User: The target is the Arf-GAP domain of Arabidopsis thaliana AGD14, a probable ADP-ribosylation factor GTPase-activating protein.

Target sequence: EKIIRGLMKLPPNRRCINCNSLGPQYVCTTFWTFVCMACSGIHREFTHRVKSVSMSKFTSKEVEVLQNGGNQRAREIYLKNWDHQRQRLPENSNAERVREFIKNVYVQKKYAGANDADK

Starting antibody Fv: VH: QVQLVQSGAEVKKPGASVKVSCKAFGYTFTSGIIHWVRQAPGQGLEWVGWIIPNYSLTKYAQKFQGRVTMTRDTSISTAYMELSRLRSDDTAVYYCARGDPDYDLLAFDVWGQGTMVTVSS VL: DIQMTQSPSSVSASVGDRVTIACRASQDIFDDLNWYQQRPGKAPQLLIYAADNLESGVPSRFSGSGSGTDFTLTINSLQPEDFATYYCQQGLSVPVTFGGGTKLEIK

Structure prediction before any mutation:
């Protein structure tokens, strides 16, 4: 928990990877990302695993994986081919756009590199 | 101290609609999640759907899609579930339950007392 | 959807007995399994969350175990107030799903 709070202070992890909202309090342990409450709920629609940072038990192995992962690493894997000039992240107030984004990025891996999606 | 208080029992005819309320006490309503779960007489528990009040974000079980609407009024800390085109097999006790966002969104740590909805011709 | 299968559907036991109730998920749910007790005429109450964590105020005679797909609720030294129906519930995915319930009857 102390280690995870330290990771949350790193710039890539201070904002939800999916919607850019400030101060995400959840970890999606399927992709090892920091996400907001709205995005965490939508991840569960796809059976992605979510844990709350504040009170969830994280195993030593999970902490190690998260230290080596986080939002920066997830962007490199799942958003490698994301074109920031033509595409904007969804706002977490628009559930349907978040659902579409999560499906395209993590389920269909539309923006991932060919071999990176297995990590 | 944390408490969910639901509206009273309803008797409806087939084809009508019902709207059940769930008022939250003792915690910040917009920080939690409200689930709706029903239980037909003598039967098990069945999830109807959820609302995340801060975003008005909803998801419904497939069998209720198109017939259920979950809303909230944050100014009075109240969630609502409206079920339309009622059938006799909708007869059940309808519960609201809290998912604590600080622990596990899908663990229901506080339940309302339940609202009996009877649908009879 | 993740299906939850609970067994047995009912059990009769005496005060002081040890009772176990099984719950199986149709796919790996890690330790994201919750248990509820429902006394007749009452709303369900959370007993155990995340497979083996007792909710505040739950007597220590209750315990949970398991991970992956197979989970167990154990009641050591059964008491008369434990007469109730018990439900497991997966806490991984939406839609949320429950087991069919186990009715515990005290002889």
């Amino acid at each position: 928990e102390k280690i995870i709070r330290g990771l949350m202070k790193l710039p890539p992890n201070r904002r939800c990877i999916n919607c850019n909202s400030l101060g995400p309090q959840y970890v999606c342990t399927t992709f090892w990302t920091f996400v907001c409450m709205a995005c965490s709920g939508i991840h569960r629609e796809f059976t992605h695993r979510v844990k709350s940072v504040s009170m969830s038990k994280f195993t030593s192995k999970e902490v190690e994986v998260l230290q080596n992962g986080g939002n920066q690493r997830a962007r490199e894997i799942y958003l490698k081919n994301w074109d920031h000039q033509r595409q904007r992240l969804p706002e977490n107030s628009n559930a349907e756009r978040v659902r579409e984004f999560i499906k395209n990025v993590y389920v269909q891996k539309k923006y991932a590199g060919a071999n990176d999606a297995d990590k | 101290q944390v408490q969910l208080v639901q509206s009273g029992a309803e008797v409806k005819k087939p084809g009508a609609s019902v709207k059940v309320s769930c008022k939250a006490f003792g915690y910040t309503f917009t920080s939690g999640i409200i689930h709706w779960v029903r239980q037909a007489p003598g039967q098990g528990l069945e999830w109807v759907g959820w609302i995340i009040p801060n975003y008005s974000l909803t998801k419904y079980a497939q069998k209720f899609q198109g017939r259920v609407t979950m809303t909230r009024d944050t100014s009075i800390s109240t969630a609502y579930m409206e079920l339309s085109r009622l059938r006799s097999d909708d007869t059940a006790v309808y519960y609201c339950a809290r998912g604590d966002p600080d622990y596990d969104l899908l663990a229901f740590d506080v339940w309302g007392q339940g609202t009996m909805v009877t649908v009879s011709s | 959807d993740i299906q939850m299968t609970q067994s047995p559907s009912s059990v009769s036991a005496s005060v002081g007995d040890r009772v176990t109730i099984a719950c199986r998920a149709s796919q790996d749910i890690f330790d994201d399994l919750n248990w509820y007790q429902q006394r007749p005429g009452k709303a369900p109450q959370l007993l155990i969350y995340a497979a083996d964590n007792l909710e505040s105020g739950v007597p220590s005679r209750f315990s949970g175990s398991g991970s992956g797909t197979d989970f167990t609720l154990t009641i050591n030294s059964l008491q008369p107030e434990d007469f109730a129906t018990y439900y497991c519930q997966q806490g991984l995915s939406v839609p949320v799903t429950f087991g069919g319930g186990t009715k515990l009857e005290i002889k």

All structures and binding outcomes here are computer predictions, not measurements.

The first step puts leucine in place of H:Pro101, which rests against Met37 (numbering is sequential; H: and L: mark the heavy and light chains, and target residues have no prefix). Which direction does affinity move?

Reply: Nowhere; predicted affinity stays put. Leucine only grazes Met55, while H:Ile33 takes over from H:Ile52 against Met37, perhaps compensating.

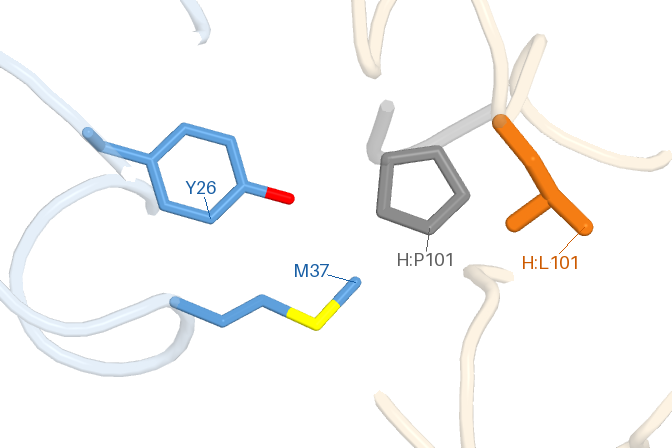
Leucine (orange) in place of H:Pro101 (gray), with target residues Tyr26 and Met37 in blue. Dashes in these pictures mark polar contacts in a single prediction; only those that persist from model to model count as bonds in the text.

User: L:Asp31 forms a salt bridge with Arg49. Does tryptophan in its place make the binder stickier?

Reply: No, far less sticky in the model. The ring lies against Arg49 and Lys57, and Lys57 gains other partners, but the salt bridge disappears, as do hydrogen bonds from L:Leu92 and L:Ser93 to Arg44. Lost charge and added bulk may both contribute.

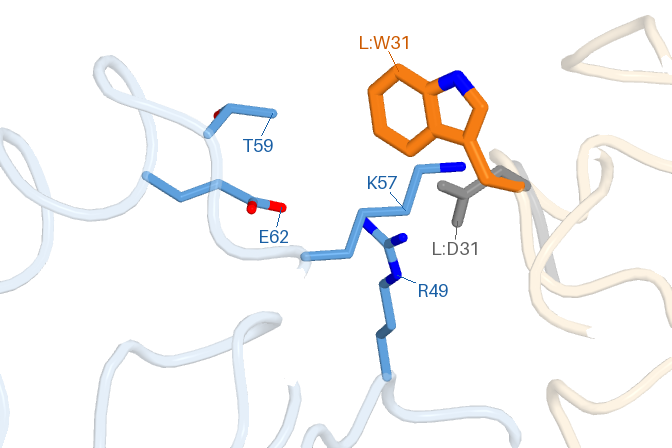
Tryptophan in place of L:Asp31, with Arg49 and Lys57.

User: Next come glutamine in place of H:Pro101, on Met37, and tryptophan in place of L:Phe30, on Arg49. Would this variant bind less well than the parent sequence?

Reply: No, it is predicted to bind about as well. Both residues keep those partners, and the glutamine's backbone hydrogen-bonds to Ser52 and Ser54. Either aromatic ring seems able to cover the arginine.

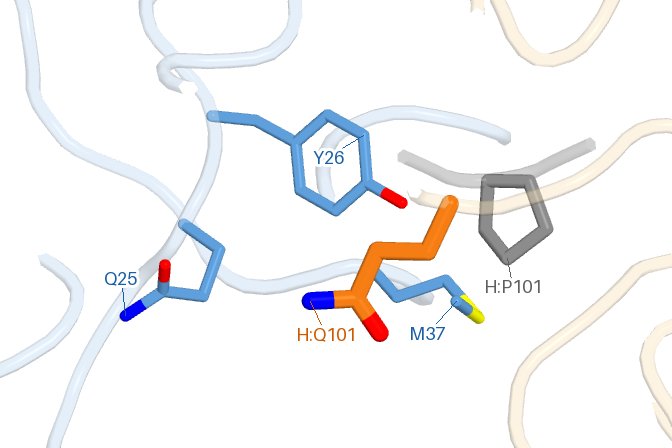
Glutamine in place of H:Pro101, with Gln25, Tyr26 and Met37.

User: L:Ser93 hydrogen-bonds to Thr47 and the backbone of Arg44. Should asparagine in its place be avoided?

Reply: Yes, predicted binding drops. Asparagine holds Thr47 but releases Arg44, and L:Leu92 and L:Val94 also lose hold of that arginine. The larger side chain probably displaces a closely fitted loop.

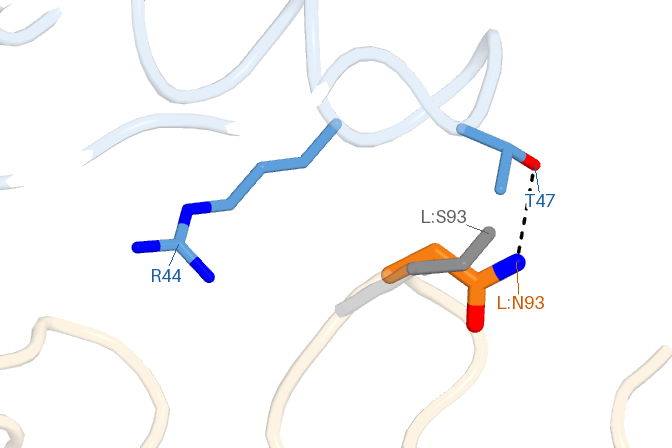
Asparagine in place of L:Ser93, with Arg44 and Thr47.

User: H:Lys59 touches Glu45, and H:Leu106 touches Arg44. True or false: with arginine and glutamate in their respective places, the variant would outperform the parent sequence.

Reply: False, it is expected to underperform by a wide margin. The model cannot place this binder reliably, so contacts offer no explanation, and neither substitution can be singled out.

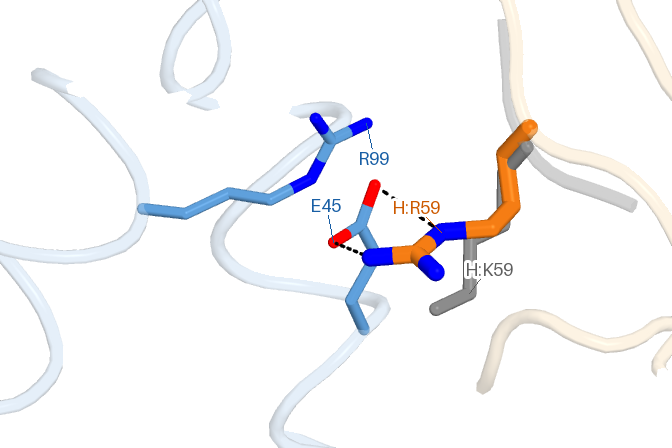
Arginine in place of H:Lys59, with Glu45 and Arg99.

User: Which direction does affinity move with valine in place of H:Pro101, which contacts Met37?

Reply: Computed affinity holds level. Valine meets Tyr26 and Met37, and its backbone bonds to Ser52 and Ser54, while L:Leu92 loses its bond to Arg44. The position appears tolerant of quite different side chains.

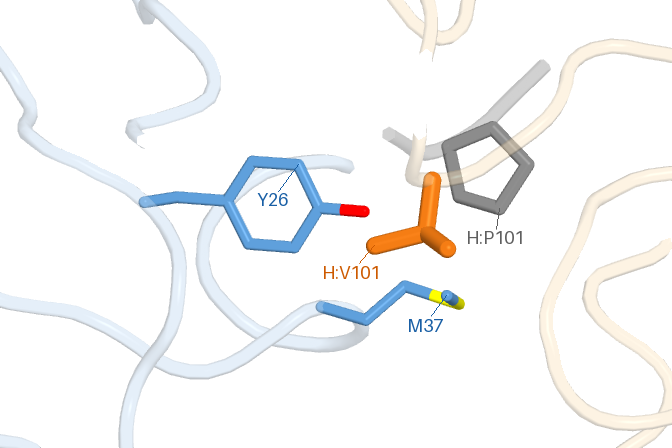
Valine in place of H:Pro101, with Tyr26 and Met37.

User: H:Tyr55, in CDR-H2, sits against Ala38 and Asn92. Does proline in its place make the binder stickier?

Reply: Yes, stickier by prediction, and this becomes the parent sequence. Proline keeps those contacts and adds Ser93. Its compact ring may fit this spot better than a bulky aromatic, or it may steady the loop.

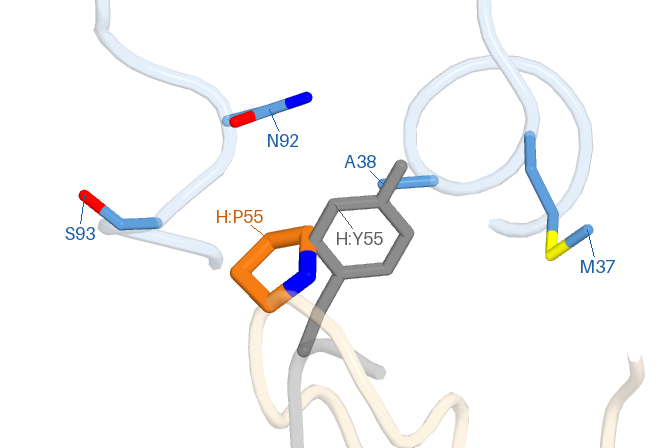
Proline in place of H:Tyr55, with Ala38, Asn92 and Ser93.

User: H:Asp104, in CDR-H3, makes a salt bridge with Arg44. Would a variant with asparagine in its place bind less well?

Reply: No, about as well in the model. Its backbone bonds to Arg44, and H:Trp50 gains contact there, while L:Gly91 loses its bond. The negative charge seems dispensable.

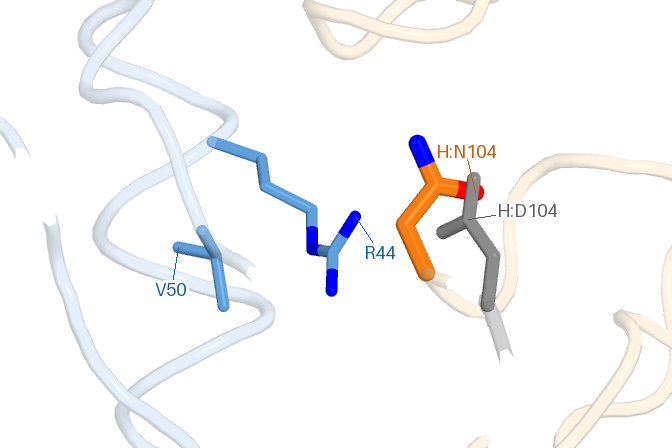
Asparagine in place of H:Asp104, with Arg44 and Val50.

User: This step puts arginine in place of H:Tyr103, which leans on Met55, and serine in place of L:Gly91, whose backbone bonds to Arg44. Should the pair be avoided?

Reply: Not necessarily; the prediction is neutral. Arginine only brushes Met55 and Ser56, and serine preserves the backbone bond. New bonds from H:Pro101 to Ser52 and H:Asp102 to Ser54 may offset the lost packing.

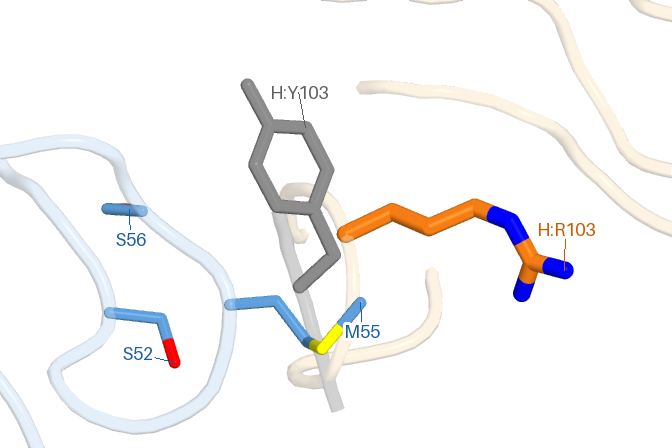
Arginine in place of H:Tyr103, with Ser52, Met55 and Ser56.

User: H:Ser31, in CDR-H1, scarcely reaches Met37. True or false: a variant with aspartate in its place would outperform the parent sequence.

Reply: False, the two are predicted to tie. H:Asp102 gains a backbone bond to Met55, but the new aspartate stays at the margin, probably too peripheral to matter.

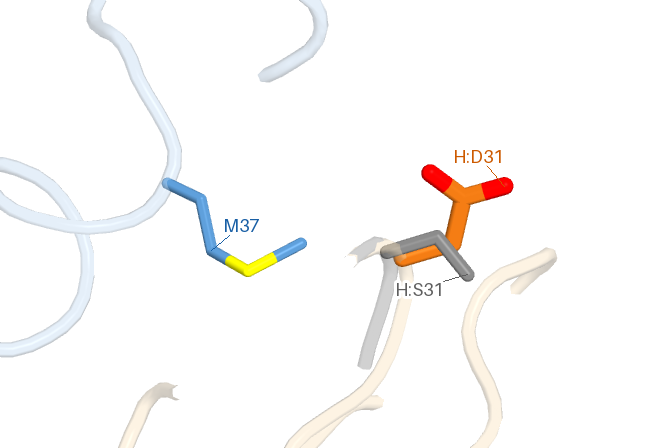
Aspartate in place of H:Ser31, with Met37.

User: Which direction does affinity move with tryptophan in place of H:Gly32, which skims Met37, and tyrosine in place of L:Phe30, which covers Arg49?

Reply: Downward, the model predicts. Both new residues make much the same contacts as the old, but H:Leu57 comes away from Ile42. A large ring replacing glycine might disturb neighbouring loops, though the substitutions cannot be separated.

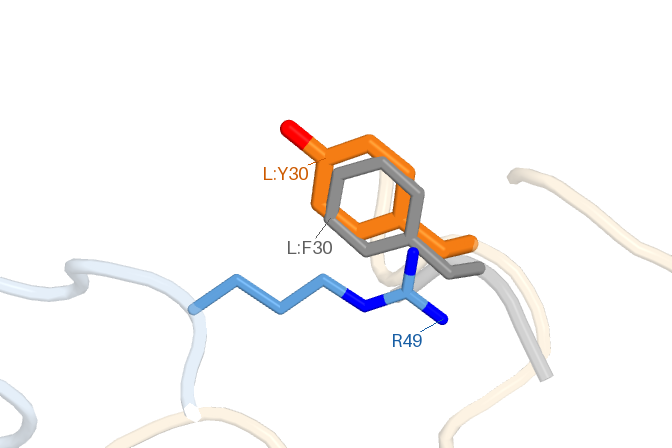
Tyrosine in place of L:Phe30, with Arg49.

User: H:Asp104 and L:Asp31 form salt bridges with Arg44 and Arg49, respectively. Do glutamine in place of the first and glutamate in place of the second make the binder stickier?

Reply: No, about equally sticky as modelled. Glutamine trades its salt bridge for hydrogen bonds to Arg44, Ser52 and Ser56. Glutamate retains the bridge to Arg49, suggesting that charge matters more there than exact length.

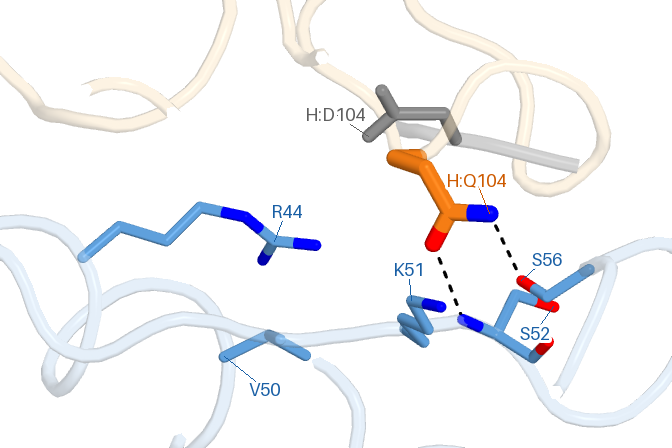
Glutamine in place of H:Asp104, with Arg44, Lys51, Ser52 and Ser56.

User: Take alanine in place of H:Lys59, which touches Glu45, and methionine in place of H:Leu105, which touches Tyr26 and Met37. Would this bind less well than the parent sequence?

Reply: Yes, less well by prediction. Alanine hardly reaches Glu45 or Arg99, and methionine keeps Tyr26 but exchanges Met37 for Arg44. Removing a positive charge beside Glu45 could be responsible, as could the altered packing.

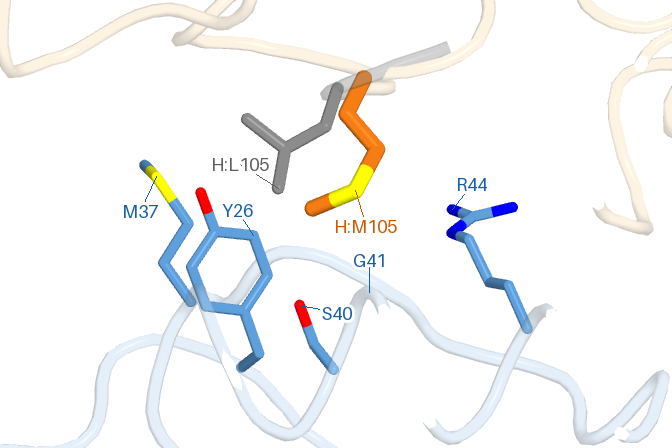
Methionine in place of H:Leu105, with Tyr26, Met37 and Arg44.

User: Now comes arginine alone in place of H:Tyr103, which rests on Met55. Should it be avoided?

Reply: No, it slightly boosts predicted binding and joins H:Pro55 in the parent sequence. Arginine only grazes Met55, but H:Pro101 gains contact with Tyr26 and backbone bonds to Ser52 and Ser54, so the benefit may be indirect. Earlier, L:Ser91 may have masked this small gain.

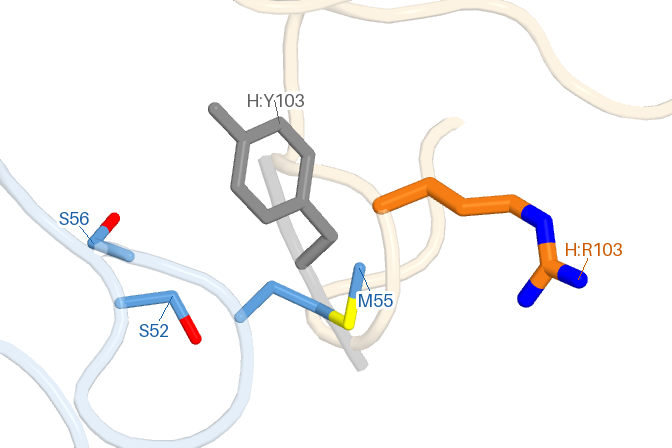
Arginine in place of H:Tyr103, with Ser52, Met55 and Ser56.

User: H:Ile33 lightly touches Met37, and H:Asp102 hydrogen-bonds to Ser54. True or false: with leucine in place of each, the variant would outperform the parent sequence.

Reply: False, it is expected to underperform slightly. H:Leu33 has no lasting target contact, H:Leu102 bonds to Ser54 only through its backbone, and H:Pro101 loses Tyr26 and Ser54. A polar side chain may suit Ser54 better, but neither substitution is isolated.

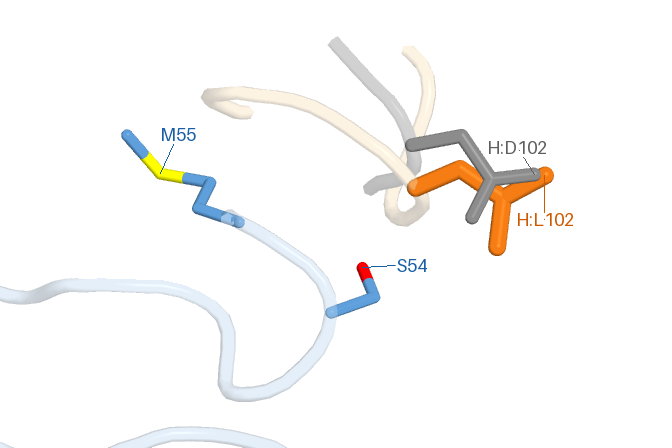
Leucine in place of H:Asp102, with Ser54 and Met55.

User: Which direction does affinity move with asparagine in place of H:Ser31, on the fringe of Met37?

Reply: Nowhere, according to the prediction. Asparagine remains peripheral. H:Pro101 loses contacts while H:Asp102 and H:Arg103 gain them around Ser54 and Met55, apparently an even exchange.

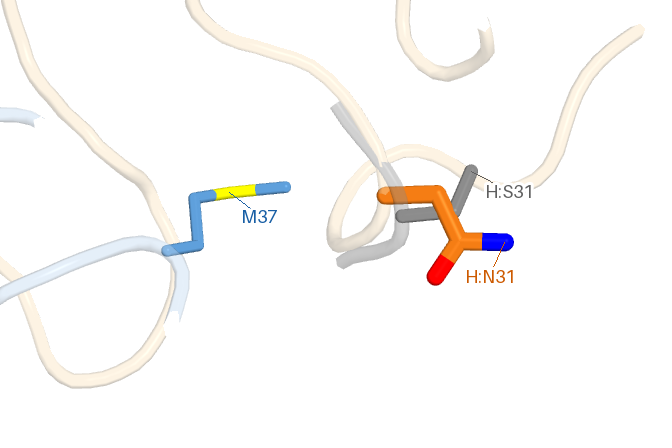
Asparagine in place of H:Ser31, with Met37.

User: H:Pro55 contacts Ala38, Asn92 and Ser93, and H:Asp104 pairs with Arg44. Do glutamate in place of the proline and asparagine in place of the aspartate make the binder stickier?

Reply: Yes, stickier in the model, and both enter the parent sequence. Glutamate keeps proline's partners. Asparagine gives up the salt bridge, bonds through its backbone to Arg44, hydrogen-bonds to the backbones of Val50 and Ser52, and nestles against Lys51 and Met55. Its amide plausibly suits that strand, but it was neutral alone in an earlier parent sequence, so the credit stays with the pair.

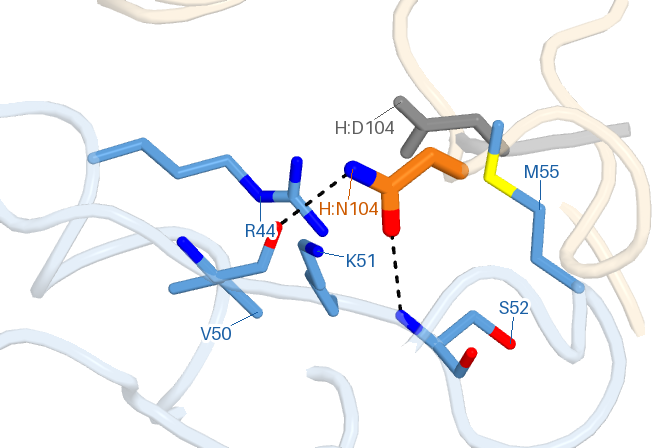
Asparagine in place of H:Asp104, with Arg44, Val50, Lys51, Ser52 and Met55.

User: Consider aspartate in place of H:Asn104, which lies along that strand, and threonine in place of L:Ser93, which bonds to Arg44 and Thr47. Would this variant bind less well?

Reply: Yes, predicted binding is weaker. Aspartate regains the salt bridge but loses the strand bonds. Threonine keeps serine's contacts, yet L:Val94 lets go of Arg44, as it did beside L:Asn93. Either loss could explain the decline.

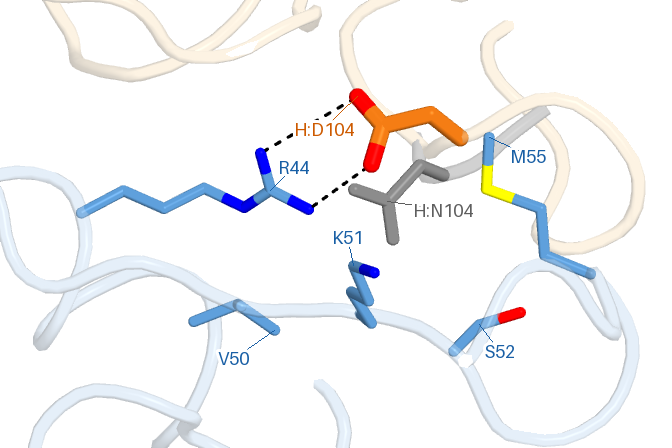
Aspartate in place of H:Asn104, with Arg44, Val50, Ser52 and Met55.

User: Which design ranks best overall?

Reply: The one with glutamate in place of H:Tyr55, arginine in place of H:Tyr103 and asparagine in place of H:Asp104. It is predicted to bind far better than the start, with a confidently modelled interface.

Its sequence: VH: QVQLVQSGAEVKKPGASVKVSCKAFGYTFTSGIIHWVRQAPGQGLEWVGWIIPNESLTKYAQKFQGRVTMTRDTSISTAYMELSRLRSDDTAVYYCARGDPDRNLLAFDVWGQGTMVTVSS VL: DIQMTQSPSSVSASVGDRVTIACRASQDIFDDLNWYQQRPGKAPQLLIYAADNLESGVPSRFSGSGSGTDFTLTINSLQPEDFATYYCQQGLSVPVTFGGGTKLEIK

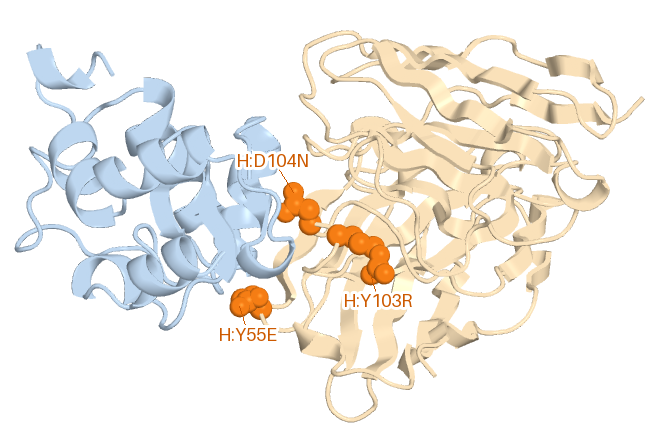
The whole final complex, with the target pale blue, the binder pale orange and side chains that differ from the start as orange spheres.

User: What does this target want from a binder?

Reply: The predictions favor a close fit around Arg44 and Arg49. For Arg49, that means acidic side chains at L:31 and L:32 and an aromatic ring at L:30. For Arg44, it means small, polar L:Ser93, which also bonds to Thr47, alongside nonpolar L:Val94 and H:Leu106. Nearby, H:Lys59 supplies a positive charge for Glu45.

Hydrophobic H:Trp50, H:Ile52, H:Leu57 and H:Leu105 cover the helix from Met37 to Ile42, while CDR-H3 hydrogen-bonds to Val50, Ser52 and Ser54. The predictions favor proline over tyrosine at H:55, and better still glutamate there together with asparagine at H:104, with a slight preference for arginine at H:103. H:31 and H:101 tolerate the substitutions tried without benefit.

They disfavor tryptophan at L:31 and asparagine at L:93. On the less certain evidence of paired substitutions, they also argue against replacing H:Lys59, charging H:106, enlarging H:Gly32 or making H:102 nonpolar.